# Fitting a helical minibinder to an anti-sigma factor antagonist

The starting design is a 69-residue minibinder that rests its second and third helices, and the loop between them, against a mostly helical face of its target, an anti-sigma factor antagonist from Nocardiopsis.

Target sequence: MPDLTIASALHQSGLVLILDGEIDMATEAHFQDATTGALTTQPFGRVVLDCTDLRFIDSSGLRVLIRAHKFAKEQRALLVIAAAPPRVLQTLRITSLDTRIPVFGSVSQALAAPQTA

Starting binder: SEEEKFKKLIKELEELEKQGKSPNLVKEIEERKELMKSIRKIKDEEDREELIRLTVENLEKLIERIKKQ

The two are predicted to dock like this:
Amino acid sequence: MPDLTIASALHQSGLVLILDGEIDMATEAHFQDATTGALTTQPFGRVVLDCTDLRFIDSSGLRVLIRAHKFAKEQRALLVIAAAPPRVLQTLRITSLDTRIPVFGSVSQALAAPQTA
Amino acid sequence: SEEEKFKKLIKELEELEKQGKSPNLVKEIEERKELMKSIRKIKDEEDREELIRLTVENLEKLIERIKKQ
Repeated sequence: MPDLTIASALHQSGLVLILDGEIDMATEAHFQDATTGALTTQPFGRVVLDCTDLRFIDSSGLRVLIRAHKFAKEQRALLVIAAAPPRVLQTLRITSLDTRIPVFGSVSQALAAPQTA
Repeated sequence: SEEEKFKKLIKELEELEKQGKSPNLVKEIEERKELMKSIRKIKDEEDREELIRLTVENLEKLIERIKKQ
């Protein structure tokens, strides 16, 4: 049973992808299409993954996230993570992705972050 | 290999748990083992090896922190 809804909200300082549900083998393609699409429309821009309602992410989702991070660099865009709940934060922490992809406590903080490397 | 290093570090963390060196290590060990099982299923070798390396890096840091207390 697929359990991932992705909505987008365009702000002046970036595009927010609102993730609701779980990212696993059943939903990874949906997650990948959404992140690739968002980054393609945001060259030199910012894509914020709003994880407020993201309940779970496994290695399938982490694989997509790593590839999205690399693609963002190719687009000279910034991909960041916001408002991840504790279970998702723990997964990002134990895979060191929180040292590679900027993580913010809120969407507002992610939208306000400097874009320079 | 990085997977062999993961197994060695998990055994070290299990020994530290038995010695009572840090609270909540049982949950930490279980979560990392489950994630590694999931990572092993990734078919793309480059993606899989990158995630393994990143996971090992974090596990090394955890063990170092526990030993320093």

The binder's Leu35 sits against the target's Ile94 and Thr95, and its Leu51 against the target's Leu62 and Ile66. Around them, acidic binder residues pair with the target's Arg63, Arg67, Lys70, Arg93 and Arg100.

All structures and binding outcomes here are computed, not measured. Each trial alters the parent, the best design so far. Changed residues always belong to the binder, and the partners they touch to the target.

## Around the target's Arg93 and Gln90

Q: Arg32 and Asn58 both lean on Ile94, with Arg32 near the like-charged Arg93 and Asn58 hydrogen-bonded to Arg93's backbone. Does R32K with N58Q damage binding?

A: It does; predicted binding suffers badly. No reliable complex emerges to show why.

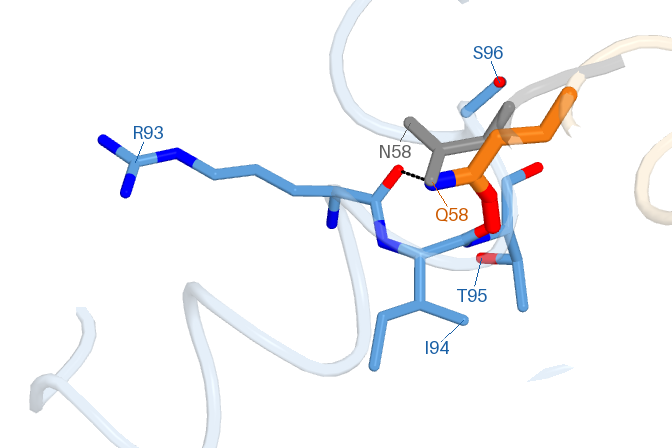
N58Q beside the target's Arg93 to Ser96, with the old side chain gray, the new one orange and target residues blue. Throughout, dashed lines are the polar contacts of just the one model drawn; a bond that most other predictions lack is treated as absent in the text.

Q: Might R32K alone, at that same spot by Arg93 and Ile94, be expected to bind more poorly?

A: Yes, far poorer binding is expected, and the binder's placement is again uncertain. Lysine preserves the charge, so arginine's shape or reach may matter here.

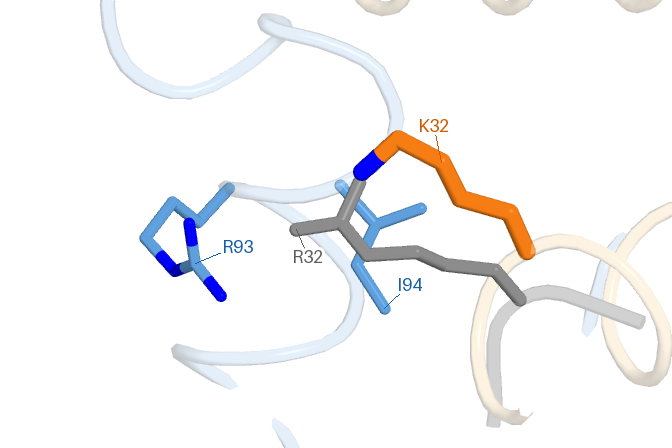
R32K beside the target's Arg93 and Ile94.

Q: Glu30 has no lasting partner, while Arg32 lies against Ile94. Would an E30R, R32S variant lose grip?

A: No, its modelled grip tightens, and it becomes the parent. Ser32 only grazes Ile94, Leu35 gains contact with Leu62, and Asn58 loses its bond to Arg93's backbone. Removing a positive charge beside Arg93 plausibly helps, though neither change is tested alone.

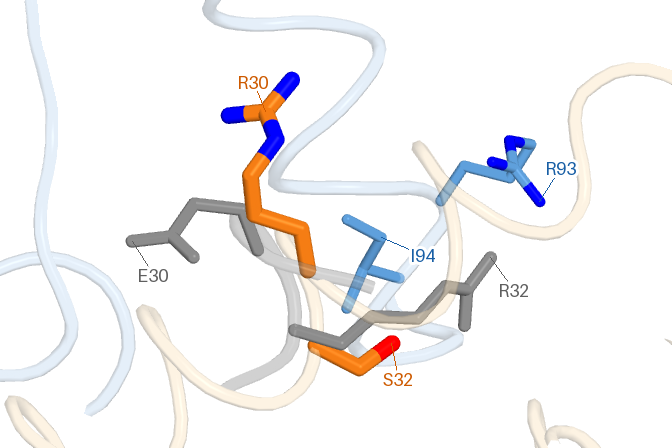
R32S and E30R with the target's Arg93 and Ile94.

Q: Glu31 hydrogen-bonds to Gln90, while Glu14, Lys33 and Lys68 make no consistent contact. Which way does binding move with E14K, E31L, K33E and K68A?

A: Predicted binding stays about flat, so the parent stands. Leu31 nestles against Gln90 and Ile94, while the binder's Arg53 nears the like-charged Arg100. The gains and losses may cancel.

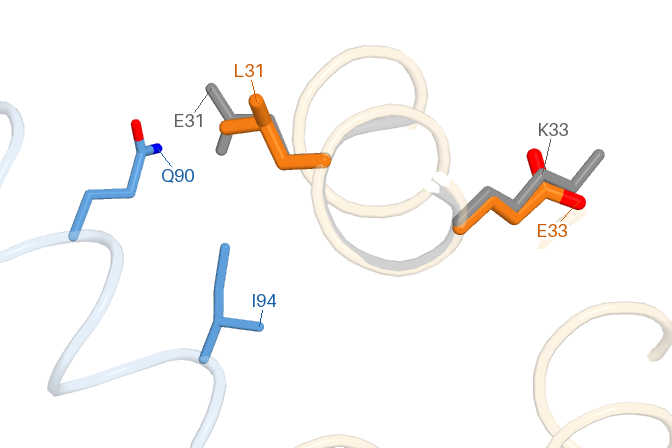
E31L and K33E with the target's Gln90 and Ile94.

## Across the face, from the target's Ser59 to Arg100

Q: Glu31 hydrogen-bonds to Gln90 and Ser38 to Ser59, Leu54 lies on Ser96 and Leu97, and Lys41 has no regular partner. Does an E31P, S38D, K41Y, L54H variant bind less or more avidly than the parent?

A: Far less avidly, by prediction. Pro31 meets Gln90 and Ile94, Asp38 nears the target's Asp58, and Tyr41 brushes Met25. His54 touches Ile66 and Thr95 and hydrogen-bonds to Arg100. Glu28 loses its salt bridge to Arg93, and Leu35 leaves Thr95. Proline may distort the second helix, but its effect is not isolated.

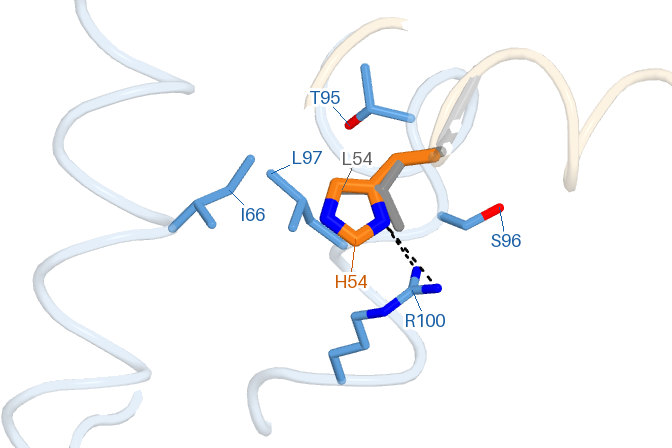
L54H among the target's Ile66, Thr95, Ser96, Leu97 and Arg100.

Q: Ser38 hydrogen-bonds to Ser59, and Asp44 in the loop forms a salt bridge with Arg67. Does S38I with D44Y damage binding?

A: It does; computed binding falls sharply, with no dependable arrangement of the pair. Both changes put bulk in place of a small polar contact, and either could be responsible.

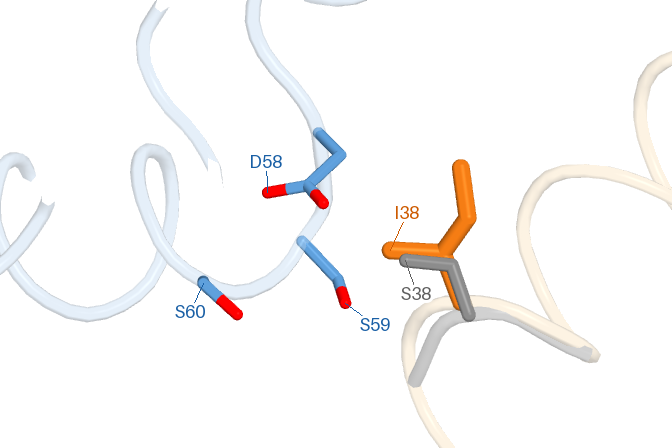
S38I, overlaid on the parent's pose, by the target's Asp58, Ser59 and Ser60.

Q: Leu35 and Leu51 together cover Leu62, Ile66, Ile94 and Thr95. Glu57 pairs with Arg100, and Asn58 contacts Ile94 and Ser96. Might L35E, L51I, E57M and N58Q be expected to weaken binding?

A: Yes, much weaker binding is expected, and the binder finds no clear seat. Putting a charge on a nonpolar patch and giving up a salt bridge are both plausible costs.

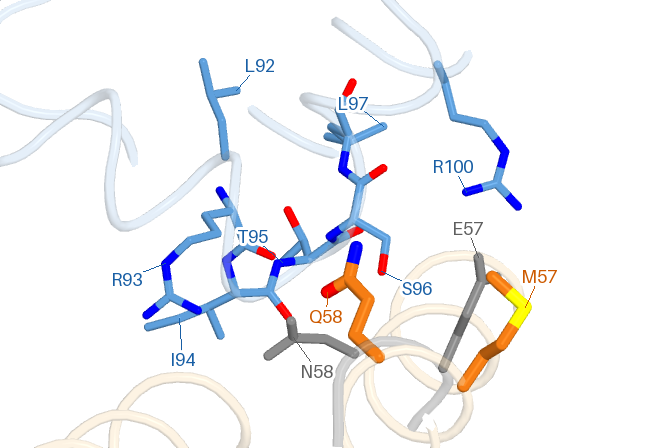
N58Q and E57M, overlaid on the parent's pose, with the target's Leu92 to Leu97 and Arg100.

Q: Glu28 pairs with Arg93 and Glu57 with Arg100, Leu54 rests on Ser96 and Leu97, and Lys61 skims Thr99. Would an E28R, L54I, E57K, K61R variant lose grip?

A: Yes, its predicted grip loosens greatly. The new contacts cannot be trusted, but turning acids into bases opposite arginines probably replaces attraction with repulsion.

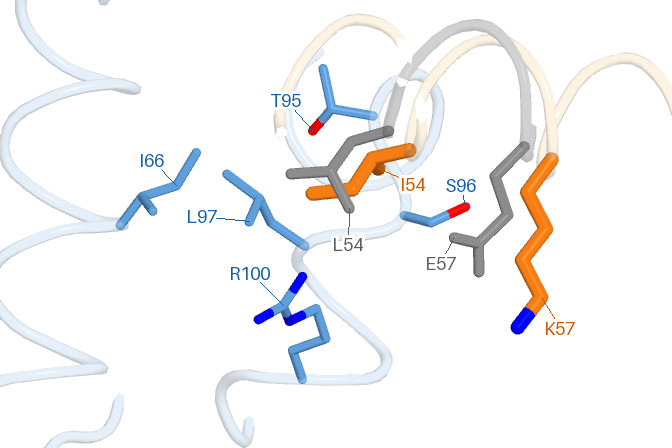
L54I and E57K with the target's Ile66, Thr95, Ser96, Leu97 and Arg100.

Q: Ser38 bonds to Ser59, and Glu57 to Arg100. Which way does binding move with S38A and E57T?

A: Steeply downward in the model. Ala38 hardly reaches Ser59, and Thr57 just brushes Ser96. Arg100 now meets the binder's Glu50 and Leu54, while Leu35 slips off Leu62. These new contacts apparently cannot replace the lost ones.

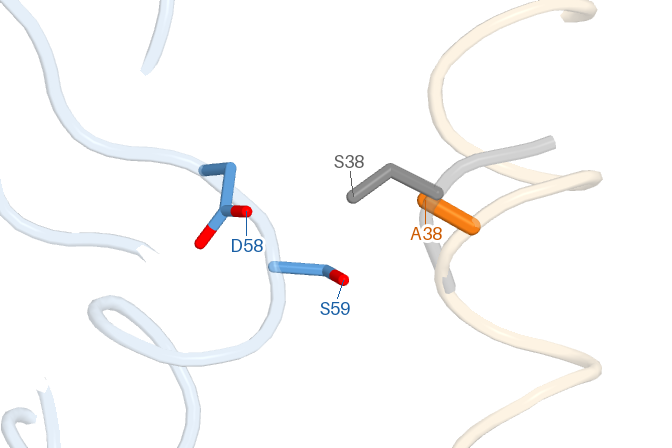
S38A beside the target's Asp58 and Ser59.

## The binder's third helix and its neighbours

Q: Glu50 forms a salt bridge with Lys70, while Asn58 touches Ile94 and has a backbone hydrogen bond with Ser96. Does an E50Q, N58D variant bind less or more avidly?

A: Much less avidly, the prediction says, leaving the geometry unresolved. Net charge is unchanged, which suggests that the placement of each acid matters.

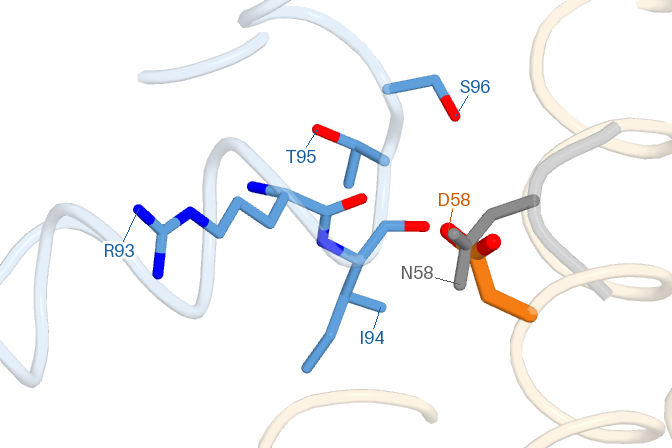
N58D beside the target's Arg93 to Ser96.

Q: Glu31 bonds to Gln90 and Asp47 to Arg63 and Arg67. Leu51 contacts Leu62, Arg63, Ile66 and Thr95, and Thr55 grazes Ile94 and Thr95. Do E31D, D47E, L51Q and T55L damage binding?

A: They do; modelled binding suffers heavily, and no convincing complex forms. A polar glutamine on the nonpolar patch is one suspect, and the altered reach of the acids is another.

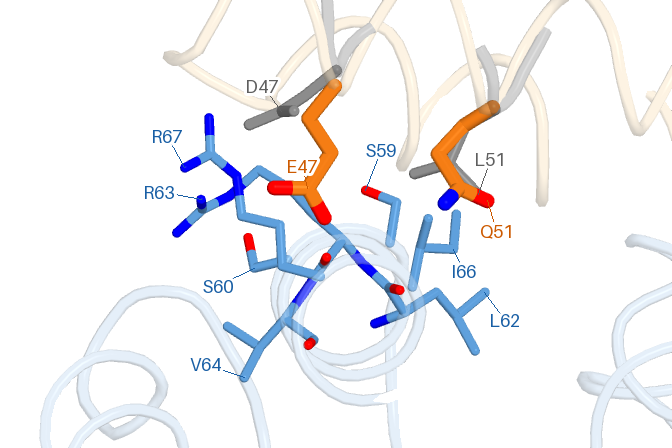
L51Q and D47E, overlaid on the parent's pose, near the target's Leu62, Arg63, Ile66 and Arg67.

Q: Glu28 pairs with Arg93, Asp47 with Arg63 and Arg67, and Glu57 with Arg100, while Ile39 skims Ser59. Might an E28L, I39V, D47T, E57K variant bind more poorly?

A: Yes, far poorer binding is expected, with no settled position on the target. Stripping acids from across such a basic face is the likely cause.

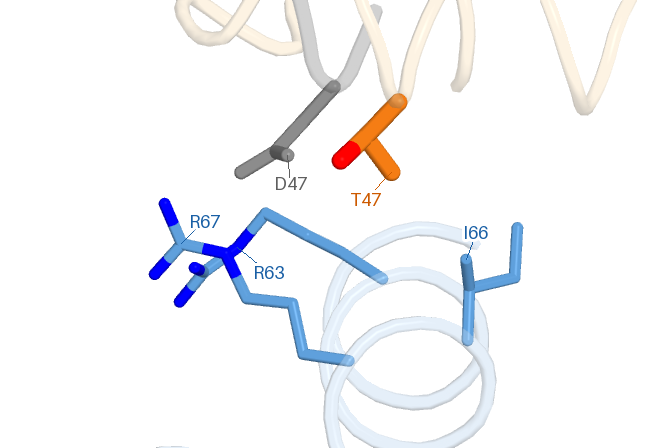
D47T with the target's Arg63, Ile66 and Arg67.

Q: Would E57S alone, replacing the binder's partner for Arg100, cost any grip?

A: Yes, the computed grip loosens. Ser57 loses the salt bridge and only lightly meets Ser96. This isolates position 57 and suggests that glutamate's charge and reach are useful there.

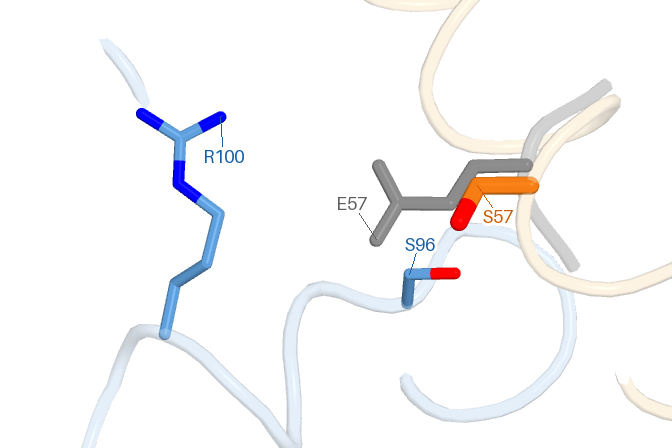
E57S with the target's Ser96 and Arg100.

## The binder's second helix and adjoining loop

Q: The parent is still the E30R, R32S design, whose Ser38 hydrogen-bonds to Ser59. Which way does binding move with S38D alone?

A: Upward, by prediction, and this variant becomes the parent. Asp38 retains the hydrogen bonding, adds a bond to Ser59's backbone and fits closely against that residue. Ser59 lies at the start of a helix, where exposed backbone NH groups often welcome a carboxylate. That may outweigh repulsion from the target's Asp58. The earlier loss involving S38D therefore probably arose from the accompanying changes.

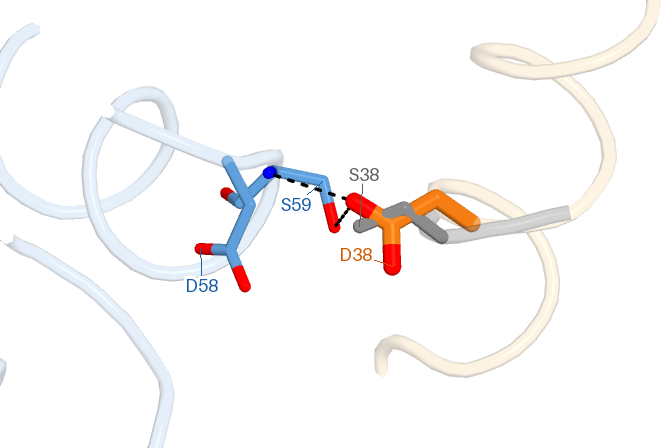
S38D beside the target's Asp58 and Ser59.

Q: Glu31 bonds to Gln90, Leu35 covers Leu62, Ile94 and Thr95, and Ser22 and Glu64 lack stable partners. Does an S22D, E31L, L35A, E64R variant bind less or more avidly?

A: More avidly in the model, and all these changes carry forward. Leu31 lies against Gln90 and Ile94, while Ala35 just grazes Ile94 and Thr95. Leu54 gains contact with Arg100, Leu51 leaves Thr95, and the binder's Arg65 no longer sits near Arg93. E31L brought no net gain in its earlier combination, so it may work best beside a smaller residue 35, though no trial separates these effects.

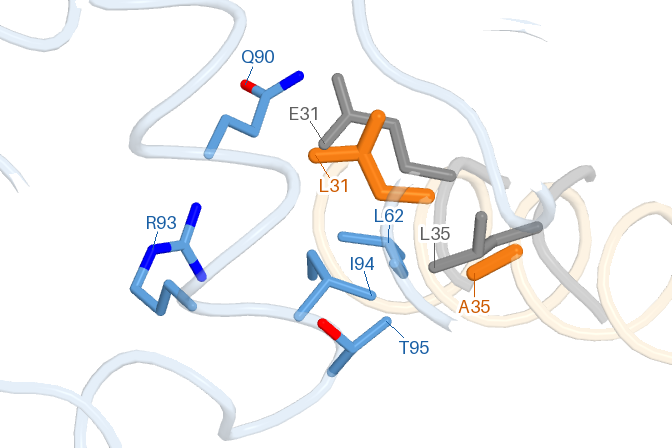
E31L and L35A with the target's Leu62, Gln90, Arg93, Ile94 and Thr95.

Q: Ile39 lightly touches Ser59 and Thr95, and Ile42 rests on Ser59 and Arg63. Does I39L with I42V damage binding?

A: It doesn't; predicted binding is about the same, and the parent stays. Leu39 and Val42 both contact Ser59, while Leu51 picks up Arg63 and loses Ile66. These similar nonpolar side chains seem merely to redistribute the packing.

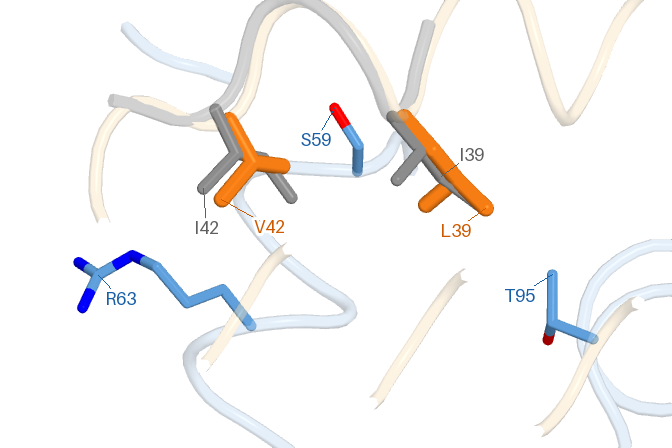
I42V and I39L with the target's Ser59, Arg63 and Thr95.

## The whole interface

The best design carries S22D, E30R, E31L, R32S, L35A, S38D and E64R. It is predicted to bind far better than the start, with a confidently modelled interface.

Final binder: SEEEKFKKLIKELEELEKQGKDPNLVKEIRLSKEAMKDIRKIKDEEDREELIRLTVENLEKLIRRIKKQ

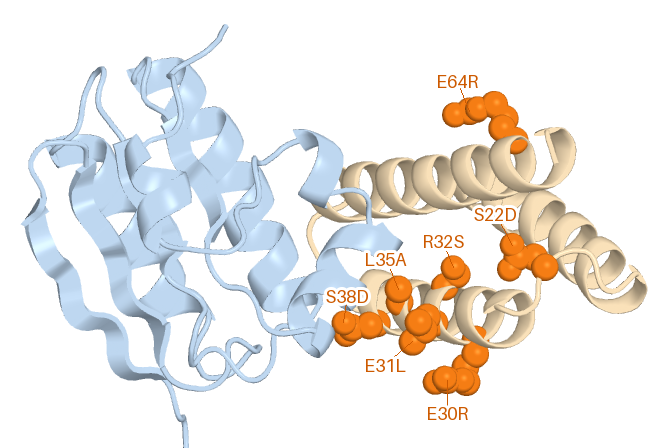
The final complex, with the target pale blue, the binder pale orange and side chains that differ from the start as orange spheres.

The predictions favor a nonpolar centre, with binder Leu51 on the target's Leu62 and Ile66, Leu31 on Gln90 and Ile94, Leu54 on Ser96 and Arg100, and Ile42 on Ser59 and Arg63. Small residues are accommodated at binder positions 32 and 35, and similar nonpolar ones at 39 and 42.

Around that centre, they favor binder acids facing target bases: Glu28 for Arg93, Asp44 for Arg67, Asp47 for Arg63 and Arg67, Glu50 for Lys70, and Glu57 for Arg100. Hydrogen bonds from the binder's Asp38 to Ser59, Lys27 to Gln90 and Asn58 to Ser96 complete the fit. Asp38 and Glu57 have the cleanest support, since single changes test them.

The predictions argue against lysine at binder position 32 and against giving up Glu57. Less certainly, because the changes come in groups, they also disfavor removing or reversing the other interface acids, placing polar side chains at 35 or 51 or nonpolar ones at 38, replacing Asn58, and putting proline in the second helix.